# Side-chain changes in an antibody Fv designed against a blue copper domain protein

The target is a blue (type 1) copper domain-containing protein from Chloroflexota.

Target sequence: MQEVSTDISRFTFEILDVPIGTTVTWTNRDGAPHTTTSGKPPNHTTGVWASGTLNLGDTFSITLDTAGEYSYFCEIHPGMTAKITVSGGG

Starting Fv, with heavy (HC) and light (LC) chains each numbered sequentially: VH: QVQLVQSGSELKKPGASVKVSCKASGYTFTDHGINWVRQAPGQGLEWMGWIYAKYDEATYAQGFTGRFVFSLDTSVSTAYLQISSLKAEDTAVYYCARENVEESPSGTTSIGMDVWGQGTTVTVSS VL: DIQMTQSPSTLSASVGDRVTITCRASQSIRDKLAWYQQKPGKAPKLLIYKASTLQSGVPSRFSGSGSGTEFTLTISSLQPDDFATYYCQQLLADPHTFGQGTKLEIK

Modelled complex:
């Protein structure tokens, strides 16, 4: 069981590579509001996660139990995109 | 060479407005944020906030959420600071500074303000 | 807001001395710290970023260390050109607060 913290900062997400079962926690470090939403901009959401609006200092967590690549983006700033690669398992 | 050139010093009366310009050259203006930093006479540096040209979005420190407005004109690679309803305590040197970031596969890290304007002195006196 | 406290406020030293300036954050900022040098009447100049990485063009006598809440700027052999005020700045979260400054005076 692994926990990974990731910052939303300067209108940018981190690209993550984590094992199955990792809990990922986003913290918004920008004064501007953001979301972390699985899917691709502008509005193709996959439903694996959606934080809703995160103001400065707000957090959102999800545990990713299925291997795969998960694109994600900010619904407020759709040009903010990244991905999480979840590896391992069998 | 990367440069930020600010407009000249201003002498103002209380209640007036001022608009400081910060013209950028030598880099892609929309790839970087512009920070505004205040330094009152004999005092330290105070971060006022920043504006990120890529997303045209400004963030203000708490003491600067009212009379202070950051804006951009990307057609001339220029950032602006406008201060309205000037008060004597607004007397300071105002700097613009380019935000620089280091991008990696694991994310983006601010590496501080690597290029600064020369400063604009705003003096407010009755 | 994350508070940044520098010490000492003023430091007097002689050419050739090793000088250390400390910056403390009110909460962990990891390595998200920059150091600046400012001479009277001039804009600040970036010296160090990510706590310990030397900015291009900065003399190697400058170095930075620390992580979390405690950080130091060291000048290994003080030169006359190093007479200035030094500021730290946290870059973890908005607002990106500065320390109050340390004035380095040449004895």
């Amino acid at each position: 069981m692994q926990e990974v913290s990731t910052d939303i900062s300067r209108f940018t997400f981190e690209i993550l590579d984590v094992p199955i079962g990792t809990t990922v926690t986003w913290t918004n470090r920008d004064g501007a509001p953001h979301t972390t939403t699985s899917g691709k901009p502008p509005n193709h959401t996959t439903g694996v996660w959606a934080s809703g609006t995160l103001n400065l200092g707000d957090t959102f967590s999800i545990t990713l139990d299925t291997a795969g690549e998960y694109s994600y983006f900010c619904e407020i700033h759709p040009g903010m995109t990244a991905k999480i690669t979840v590896s391992g398992g069998g | 060479q990367v440069q930020l050139v600010q407009s000249g010093s201003e002498l103002k009366k209380p209640g007036a407005s001022v608009k400081v310009s910060c013209k950028a050259s030598g880099y892609t203006f929309t790839d970087h944020g512009i920070n505004w930093v205040r330094q009152a006479p004999g005092q330290g540096l105070e971060w006022m906030g920043w504006i990120y040209a890529k997303y045209d979005e400004a963030t203000y420190a708490q003491g600067f959420t009212g009379r202070f407005v950051f804006s951009l004109d990307t057609s001339v690679s220029t950032a602006y600071l406008q201060i309205s309803s000037l008060k004597a305590e607004d007397t300071a040197v105002y700097y613009c500074a380019r935000e620089n970031v280091e991008e990696s596969p694991s994310g983006t890290t601010s590496i501080g303000m690597d290029v600064w304007g020369q400063g604009t002195t705003v003096t407010v006196s009755s | 807001d994350i508070q940044m406290t520098q010490s000492p406020s003023t430091l007097s030293a002689s050419v050739g001395d090793r000088v250390t300036i400390t910056c403390r954050a009110s909460q962990s900022i990891r390595d998200k710290l920059a150091w600046y040098q400012q001479k009277p009447g001039k804009a600040p100049k970036l010296l160090i970023y990510k706590a310990s990485t030397l900015q291009s063009g900065v003399p190697s006598r400058f170095s930075g260390s620390g992580s979390g809440t405690e950080f130091t700027l060291t000048i290994s052999s003080l030169q006359p050109d190093d007479f200035a005020t030094y500021y730290c700045q946290q870059l973890l979260a908005d607002p990106h607060t500065f320390g109050q400054g340390t004035k380095l005076e040449i004895k």

All structures and binding outcomes here are computational predictions, and none has been measured.

## HC S106T

HC S106, in CDR-H3, only grazes target E14 and I15. Does adding a methyl group with S106T leave binding intact?

Prediction: Yes, essentially untouched. T106 forms a backbone-to-backbone hydrogen bond with target I15, but this brings no clear benefit. The starting design remains the best so far.

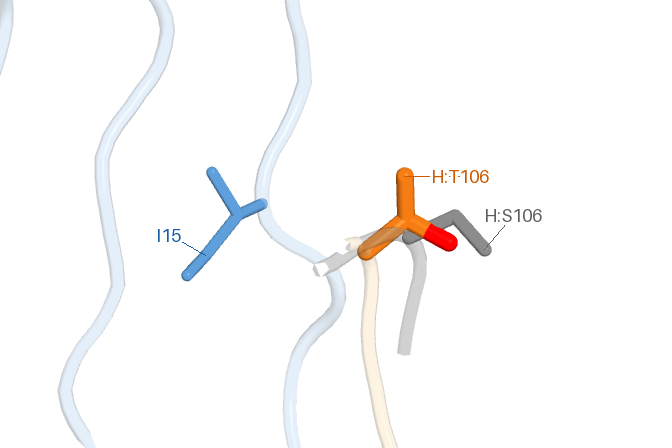
HC S106T beside target I15, with the old side chain in gray, the new one in orange and target residues in blue. These views use one predicted model apiece and draw its polar contacts as dashes; the text goes by what most predictions agree on, which may be fewer bonds.

## LC A93V

LC A93, in CDR-L3, rests against target R29. Is the larger, branched side chain of A93V deleterious to binding?

Prediction: Yes, deleterious. Valine lies against R29 just as alanine does, so the contacts do not explain the decline. Alanine stays.

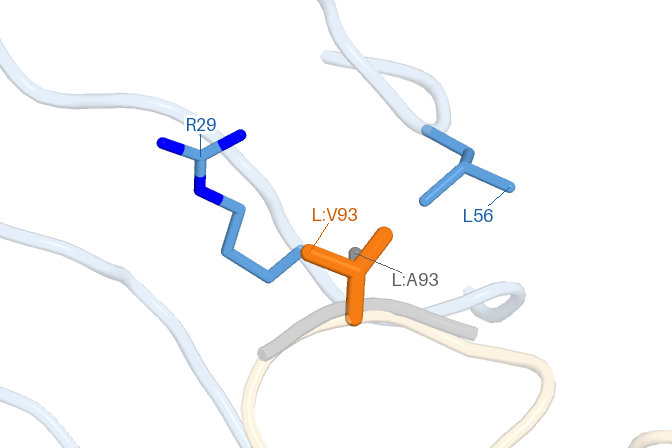
LC A93V with target R29 and L56.

## HC V101Y

HC V101, in CDR-H3, has no consistent contact with the target. Is the V101Y variant a weaker or stronger partner?

Prediction: Stronger, it appears. Y101 hydrogen-bonds to the backbone of target R10 and lies against target T12. Elsewhere, HC T108 gains a backbone hydrogen bond to T12, while LC L92 gains one to target S9 and a contact with target D7. Tyrosine probably helps by spanning a gap that valine cannot, offering both a ring for packing and a hydroxyl for bonding. This variant becomes the best design so far.

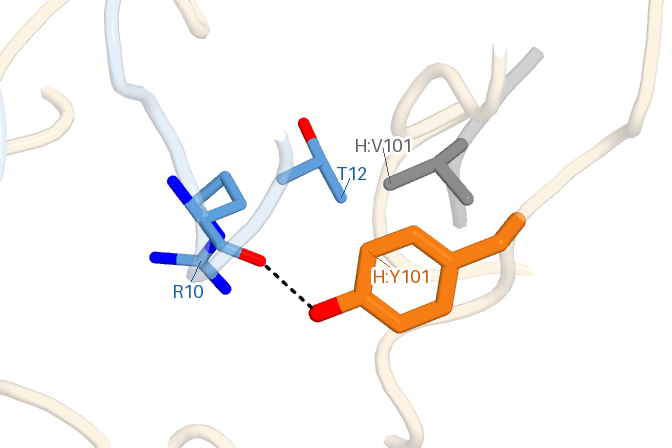
HC V101Y with target R10 and T12.

## HC E99D

HC E99, in CDR-H3, lies against target R10 and forms a salt bridge with it. E99D keeps the charge on a side chain one carbon shorter. Which better describes this variant: a stronger binder than the best design so far, or a weaker one?

Prediction: A much weaker one. D99 keeps both contacts with R10, but HC Y101 loses its hold on target R10 and T12, and HC S106 loses a backbone bond to target I15. HC Y55 picks up target M80, and LC R30 comes near the like-charged target R29. The shorter acid may reach R10 only by shifting the rest of the interface. Glutamate stays.

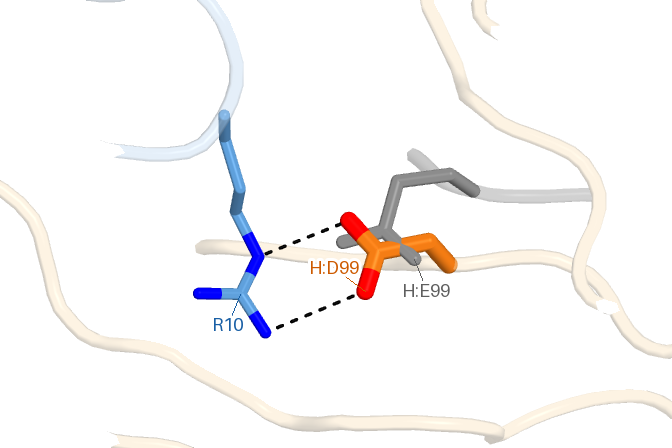
HC E99D with target R10.

## LC H96Y

LC H96, in CDR-L3, touches target R10 and hydrogen-bonds to it. Could you say whether H96Y improves affinity for the target?

Prediction: Yes, affinity improves. Y96 still lies against R10 but hydrogen-bonds to target D30 instead. LC L91 gains a backbone bond to target S9, and LC D94 is no longer close to the like-charged D30, although HC E99 loses its packing on R10 and HC T108 its bond to target T12. With so much shifting, the cause is uncertain, but histidine may simply be a poorer neighbor for the arginine. H96Y joins HC V101Y in the best design so far.

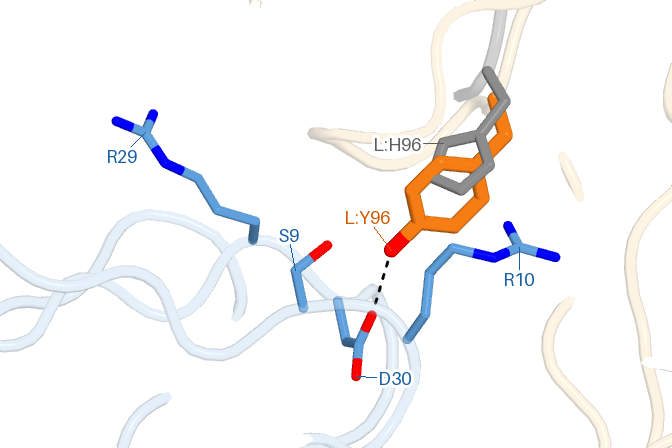
LC H96Y with target S9, R10, R29 and D30.

## HC Y55L

HC Y55, in CDR-H2, sits against target F11 and H77 and hydrogen-bonds to the backbone of target G79. Does Y55L leave binding intact?

Prediction: No, it impairs binding severely. Leucine keeps only the H77 contact, and a hydrogen bond from HC N35 to target R10 also disappears. A plausible reason is that a shorter, wholly nonpolar side chain has nothing to offer the target's backbone here. Tyrosine stays.

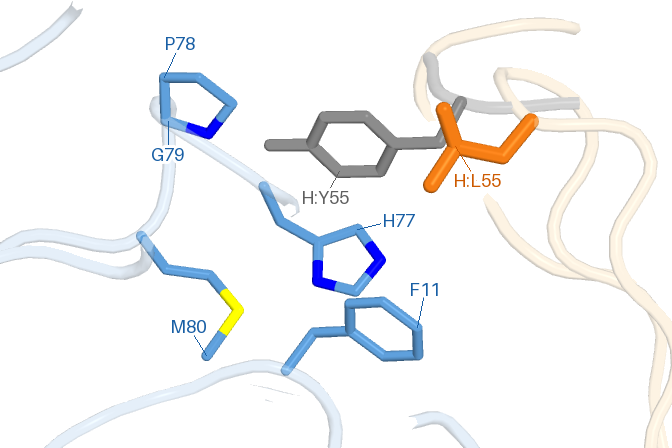
HC Y55L with target F11, H77, P78, G79 and M80.

## HC S110R

HC S110, in CDR-H3, touches target R10 and hydrogen-bonds to it. Is S110R deleterious to binding?

Prediction: Yes, highly deleterious. The variant cannot be placed reliably on the target, so its contacts are unknown. A long, positive side chain would be expected to crowd and repel R10. The change is dropped.

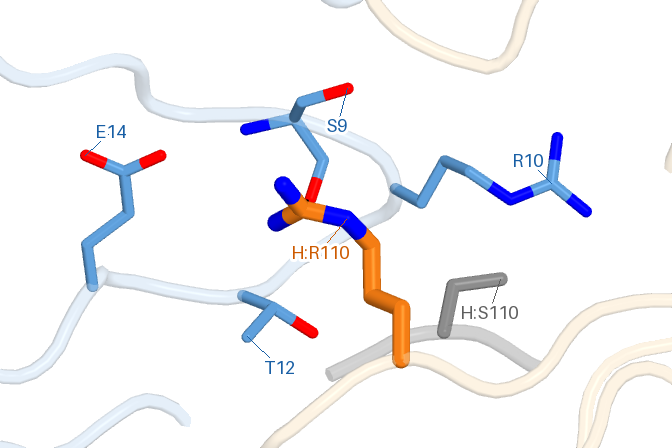
HC S110R with target S9, R10, T12 and E14.

## HC T59V

HC T59, in CDR-H2, rests on target G31. T59V swaps its hydroxyl for a methyl group. Is this variant a weaker or stronger partner?

Prediction: Apparently neither. Valine keeps the G31 contact and adds target A32. The two side chains have nearly the same shape, which seems to matter more here than polarity. Threonine is retained.

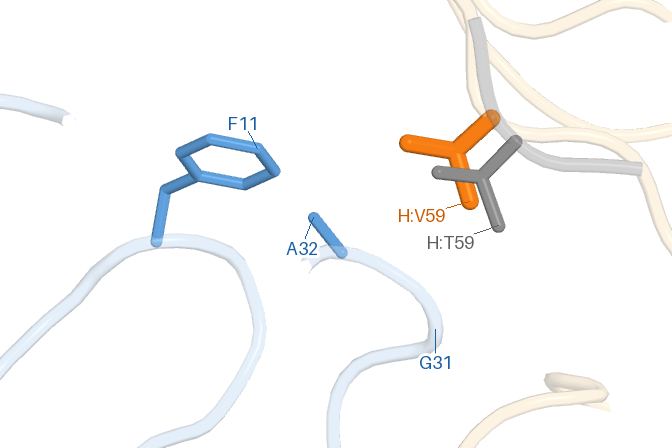
HC T59V with target F11, G31 and A32.

## HC E99R

HC E99 forms a salt bridge with target R10, and E99R reverses its charge. Which better describes this variant: a stronger binder than the best design so far, or a weaker one?

Prediction: A far weaker one. No dependable bound arrangement emerges. The likely cause is that an attraction to R10 becomes a repulsion, with extra bulk to accommodate as well. Glutamate stays.

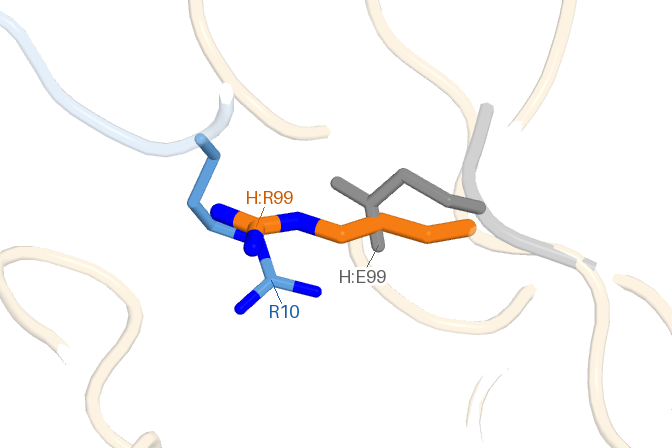
HC E99R with target R10, the variant overlaid on the earlier design's pose.

## LC L91N

LC L91, in CDR-L3, lies against target R10 and makes a backbone hydrogen bond to target S9. Would you expect the polar L91N to improve affinity?

Prediction: No, affinity is steady. N91 keeps both contacts and adds a hydrogen bond to R10, while HC S110 loses its own. HC E99 and T59 gain packing on target R10 and A32, respectively. The arginine seems to trade one bonding partner for another with little net gain. Leucine is retained.

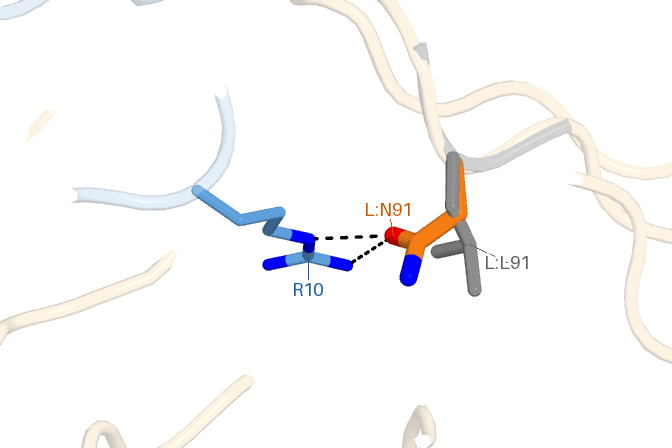
LC L91N with target R10.

## HC P105A

HC P105, in CDR-H3, only brushes target I15. Does removing its backbone-constraining ring with P105A leave binding intact?

Prediction: Yes, essentially untouched. Alanine is just as marginal a neighbor of I15, which suggests that the interface depends little on either this side chain or its rigidity. Proline is retained.

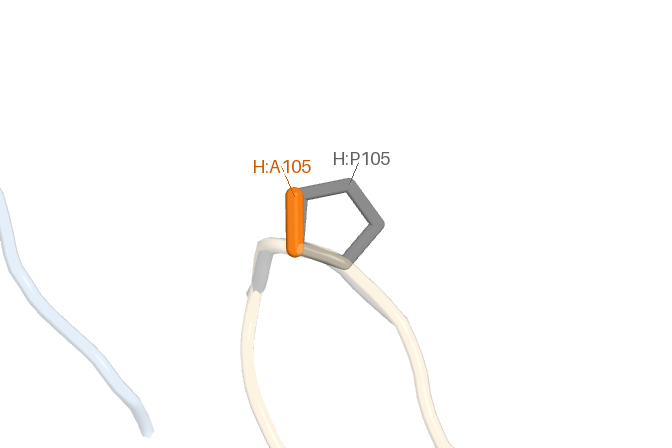
HC P105A, with no target residue near enough to be drawn.

## LC Y96L

LC Y96 lies against target R10 and hydrogen-bonds to target D30. Is Y96L, which removes both ring and hydroxyl, deleterious to binding?

Prediction: No; it is advantageous. Leucine keeps the R10 contact without the D30 bond. LC D94 gains a salt bridge with R10, despite again lying near D30, and HC T108 recovers its backbone bond to target T12. HC S110 loses its hydrogen bond to R10, and LC L91 its packing there.

Tyrosine outperforms histidine and leucine outperforms tyrosine, so position 96 seems to need nonpolar packing more than a hydrogen bond. Leucine may also leave R10 room to pair with D94. The best design so far now carries HC V101Y + LC H96L.

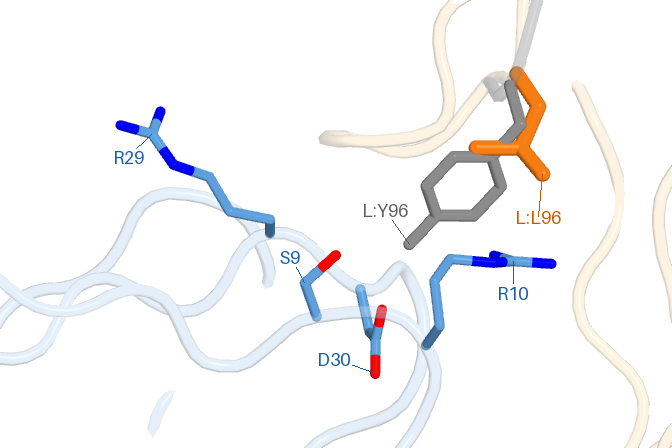
LC Y96L with target S9, R10, R29 and D30.

## LC A93V, with HC Y101 and LC L96

LC A93 still rests against target R29, now in a design altered at two other positions. Is the A93V variant a weaker or stronger partner in this setting?

Prediction: Apparently neither. Valine again touches R29. The same change is harmful in the starting design, so its cost seems to depend on the surrounding interface, though the contacts do not show how. It helps in neither setting, and alanine stays.

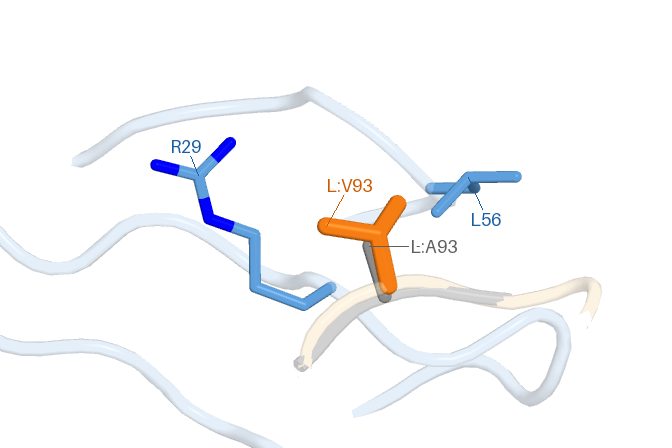
LC A93V with target R29 and L56.

## HC Y55K

HC Y55 contacts target F11 and H77 and hydrogen-bonds to the backbone of target G79. Which better describes the Y55K variant: a stronger binder than the best design so far, or a weaker one?

Prediction: Neither; it binds equivalently. Lysine gives up those contacts and hydrogen-bonds to the backbone of target I76, while HC Y101 loses its bond to target R10. Unlike leucine, both tyrosine and lysine can donate a hydrogen bond at long reach, which may matter more here than a ring. The comparison is imperfect, since leucine is tested with a different residue at LC 96. Tyrosine is retained.

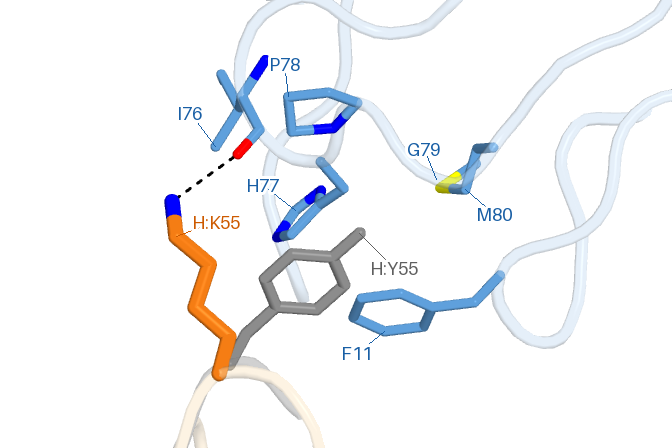
HC Y55K with target F11, I76, H77, P78, G79 and M80.

## LC L92A

LC L92, in CDR-L3, packs against target D7 and R29 and makes a backbone hydrogen bond to target S9. Can you tell whether trimming it with L92A improves affinity?

Prediction: No, affinity is steady. Alanine only skims S9 and R29, yet the lost contacts carry no clear cost. Leucine's packing against these charged residues probably contributes little. The best design so far is unchanged.

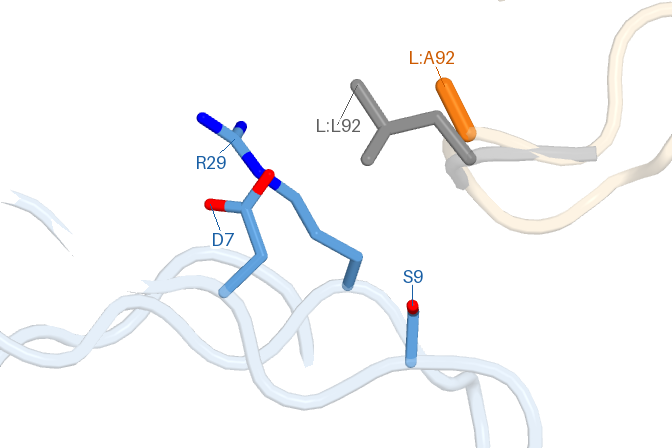
LC L92A with target D7, S9 and R29.

## HC S106F

In the best design so far, HC S106 makes a backbone-to-backbone hydrogen bond with target I15. Does the much bulkier S106F leave binding intact?

Prediction: Yes, essentially untouched. F106 keeps the bond, and its ring finds no new partner. Serine, threonine and phenylalanine probably perform alike because the contact runs through the main chain. Serine is retained.

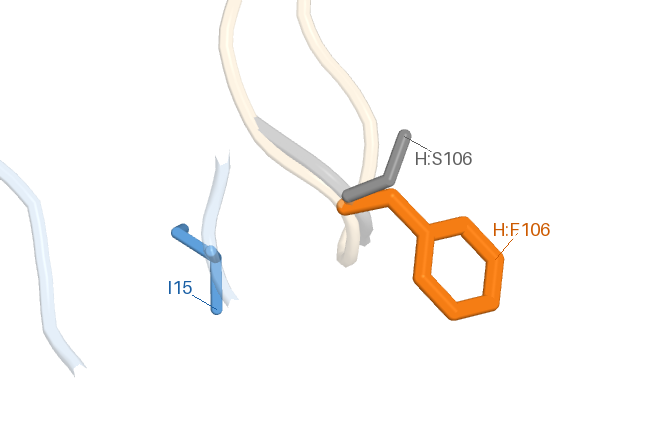
HC S106F with target I15.

## HC Y52S

HC Y52, in CDR-H2, lies against target F11. Is replacing its ring with a small side chain, Y52S, deleterious to binding?

Prediction: No, it is neutral. Serine still touches F11, though HC Y101 loses its hydrogen bond to target R10. HC W50 and Y55 also contact F11, which may make this ring dispensable. Tyrosine is retained.

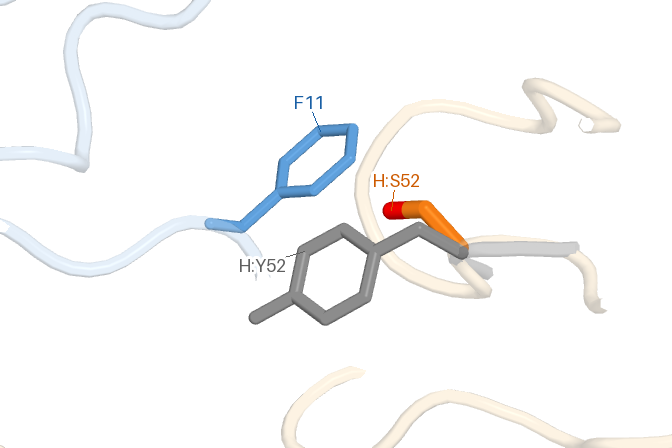
HC Y52S with target F11.

## HC E99Y

HC E99 pairs with target R10 through a salt bridge. Is E99Y, with an uncharged aromatic side chain, a weaker or stronger partner for the target?

Prediction: Much weaker, it appears. Tyrosine lies against R10 but cannot form the salt bridge. HC N35 and Y101 lose their hydrogen bonds to R10, and Y101 leaves target T12, while HC Y55 gains contacts with target M80 and HC E57 with target F11. The shift resembles that with aspartate, suggesting that this position needs both glutamate's charge and its length. Glutamate stays.

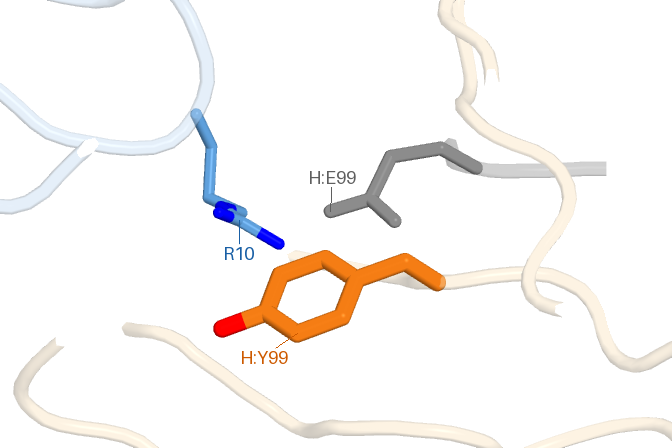
HC E99Y with target R10.

## The resulting design

The best design overall is HC V101Y + LC H96L, the latter reached by way of tyrosine. It is predicted to bind far better than the starting design, with a confidently modelled interface.

Final sequences: VH: QVQLVQSGSELKKPGASVKVSCKASGYTFTDHGINWVRQAPGQGLEWMGWIYAKYDEATYAQGFTGRFVFSLDTSVSTAYLQISSLKAEDTAVYYCARENYEESPSGTTSIGMDVWGQGTTVTVSS VL: DIQMTQSPSTLSASVGDRVTITCRASQSIRDKLAWYQQKPGKAPKLLIYKASTLQSGVPSRFSGSGSGTEFTLTISSLQPDDFATYYCQQLLADPLTFGQGTKLEIK

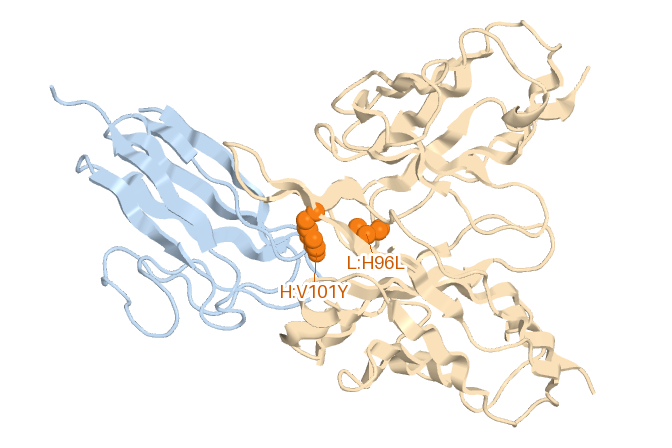
The final complex, with the target in pale blue, the binder in pale orange and the side chains that differ from the start as orange spheres.

## What this target wants from a binder

Above all, the predictions favor a well-fitted site for target R10. HC E99 and LC D94 supply salt bridges, HC N35 a hydrogen bond, and HC W50, HC S110 and LC L96 the packing. They favor glutamate specifically at HC 99, a nonpolar side chain such as leucine at LC 96, and tyrosine at HC 101, where it reaches the R10 backbone and target T12.

Around target F11 and H77, they favor a long hydrogen-bond donor at HC 55, either tyrosine or lysine. HC W50 and E57 also contact this patch, and LC R30 pairs with target D7 and E14, but these residues are untested. HC 52, 59, 105 and 106 and LC 91 and 92 tolerate the individual changes tried, without benefit.

The predictions argue against arginine beside R10 at HC 99 or 110, a shorter acid or an aromatic ring at HC 99, and leucine at HC 55. Valine at LC 93 is neutral at best. An added contact or a conserved charge is no guarantee, because the modelled outcome also depends on whether the neighboring contacts survive.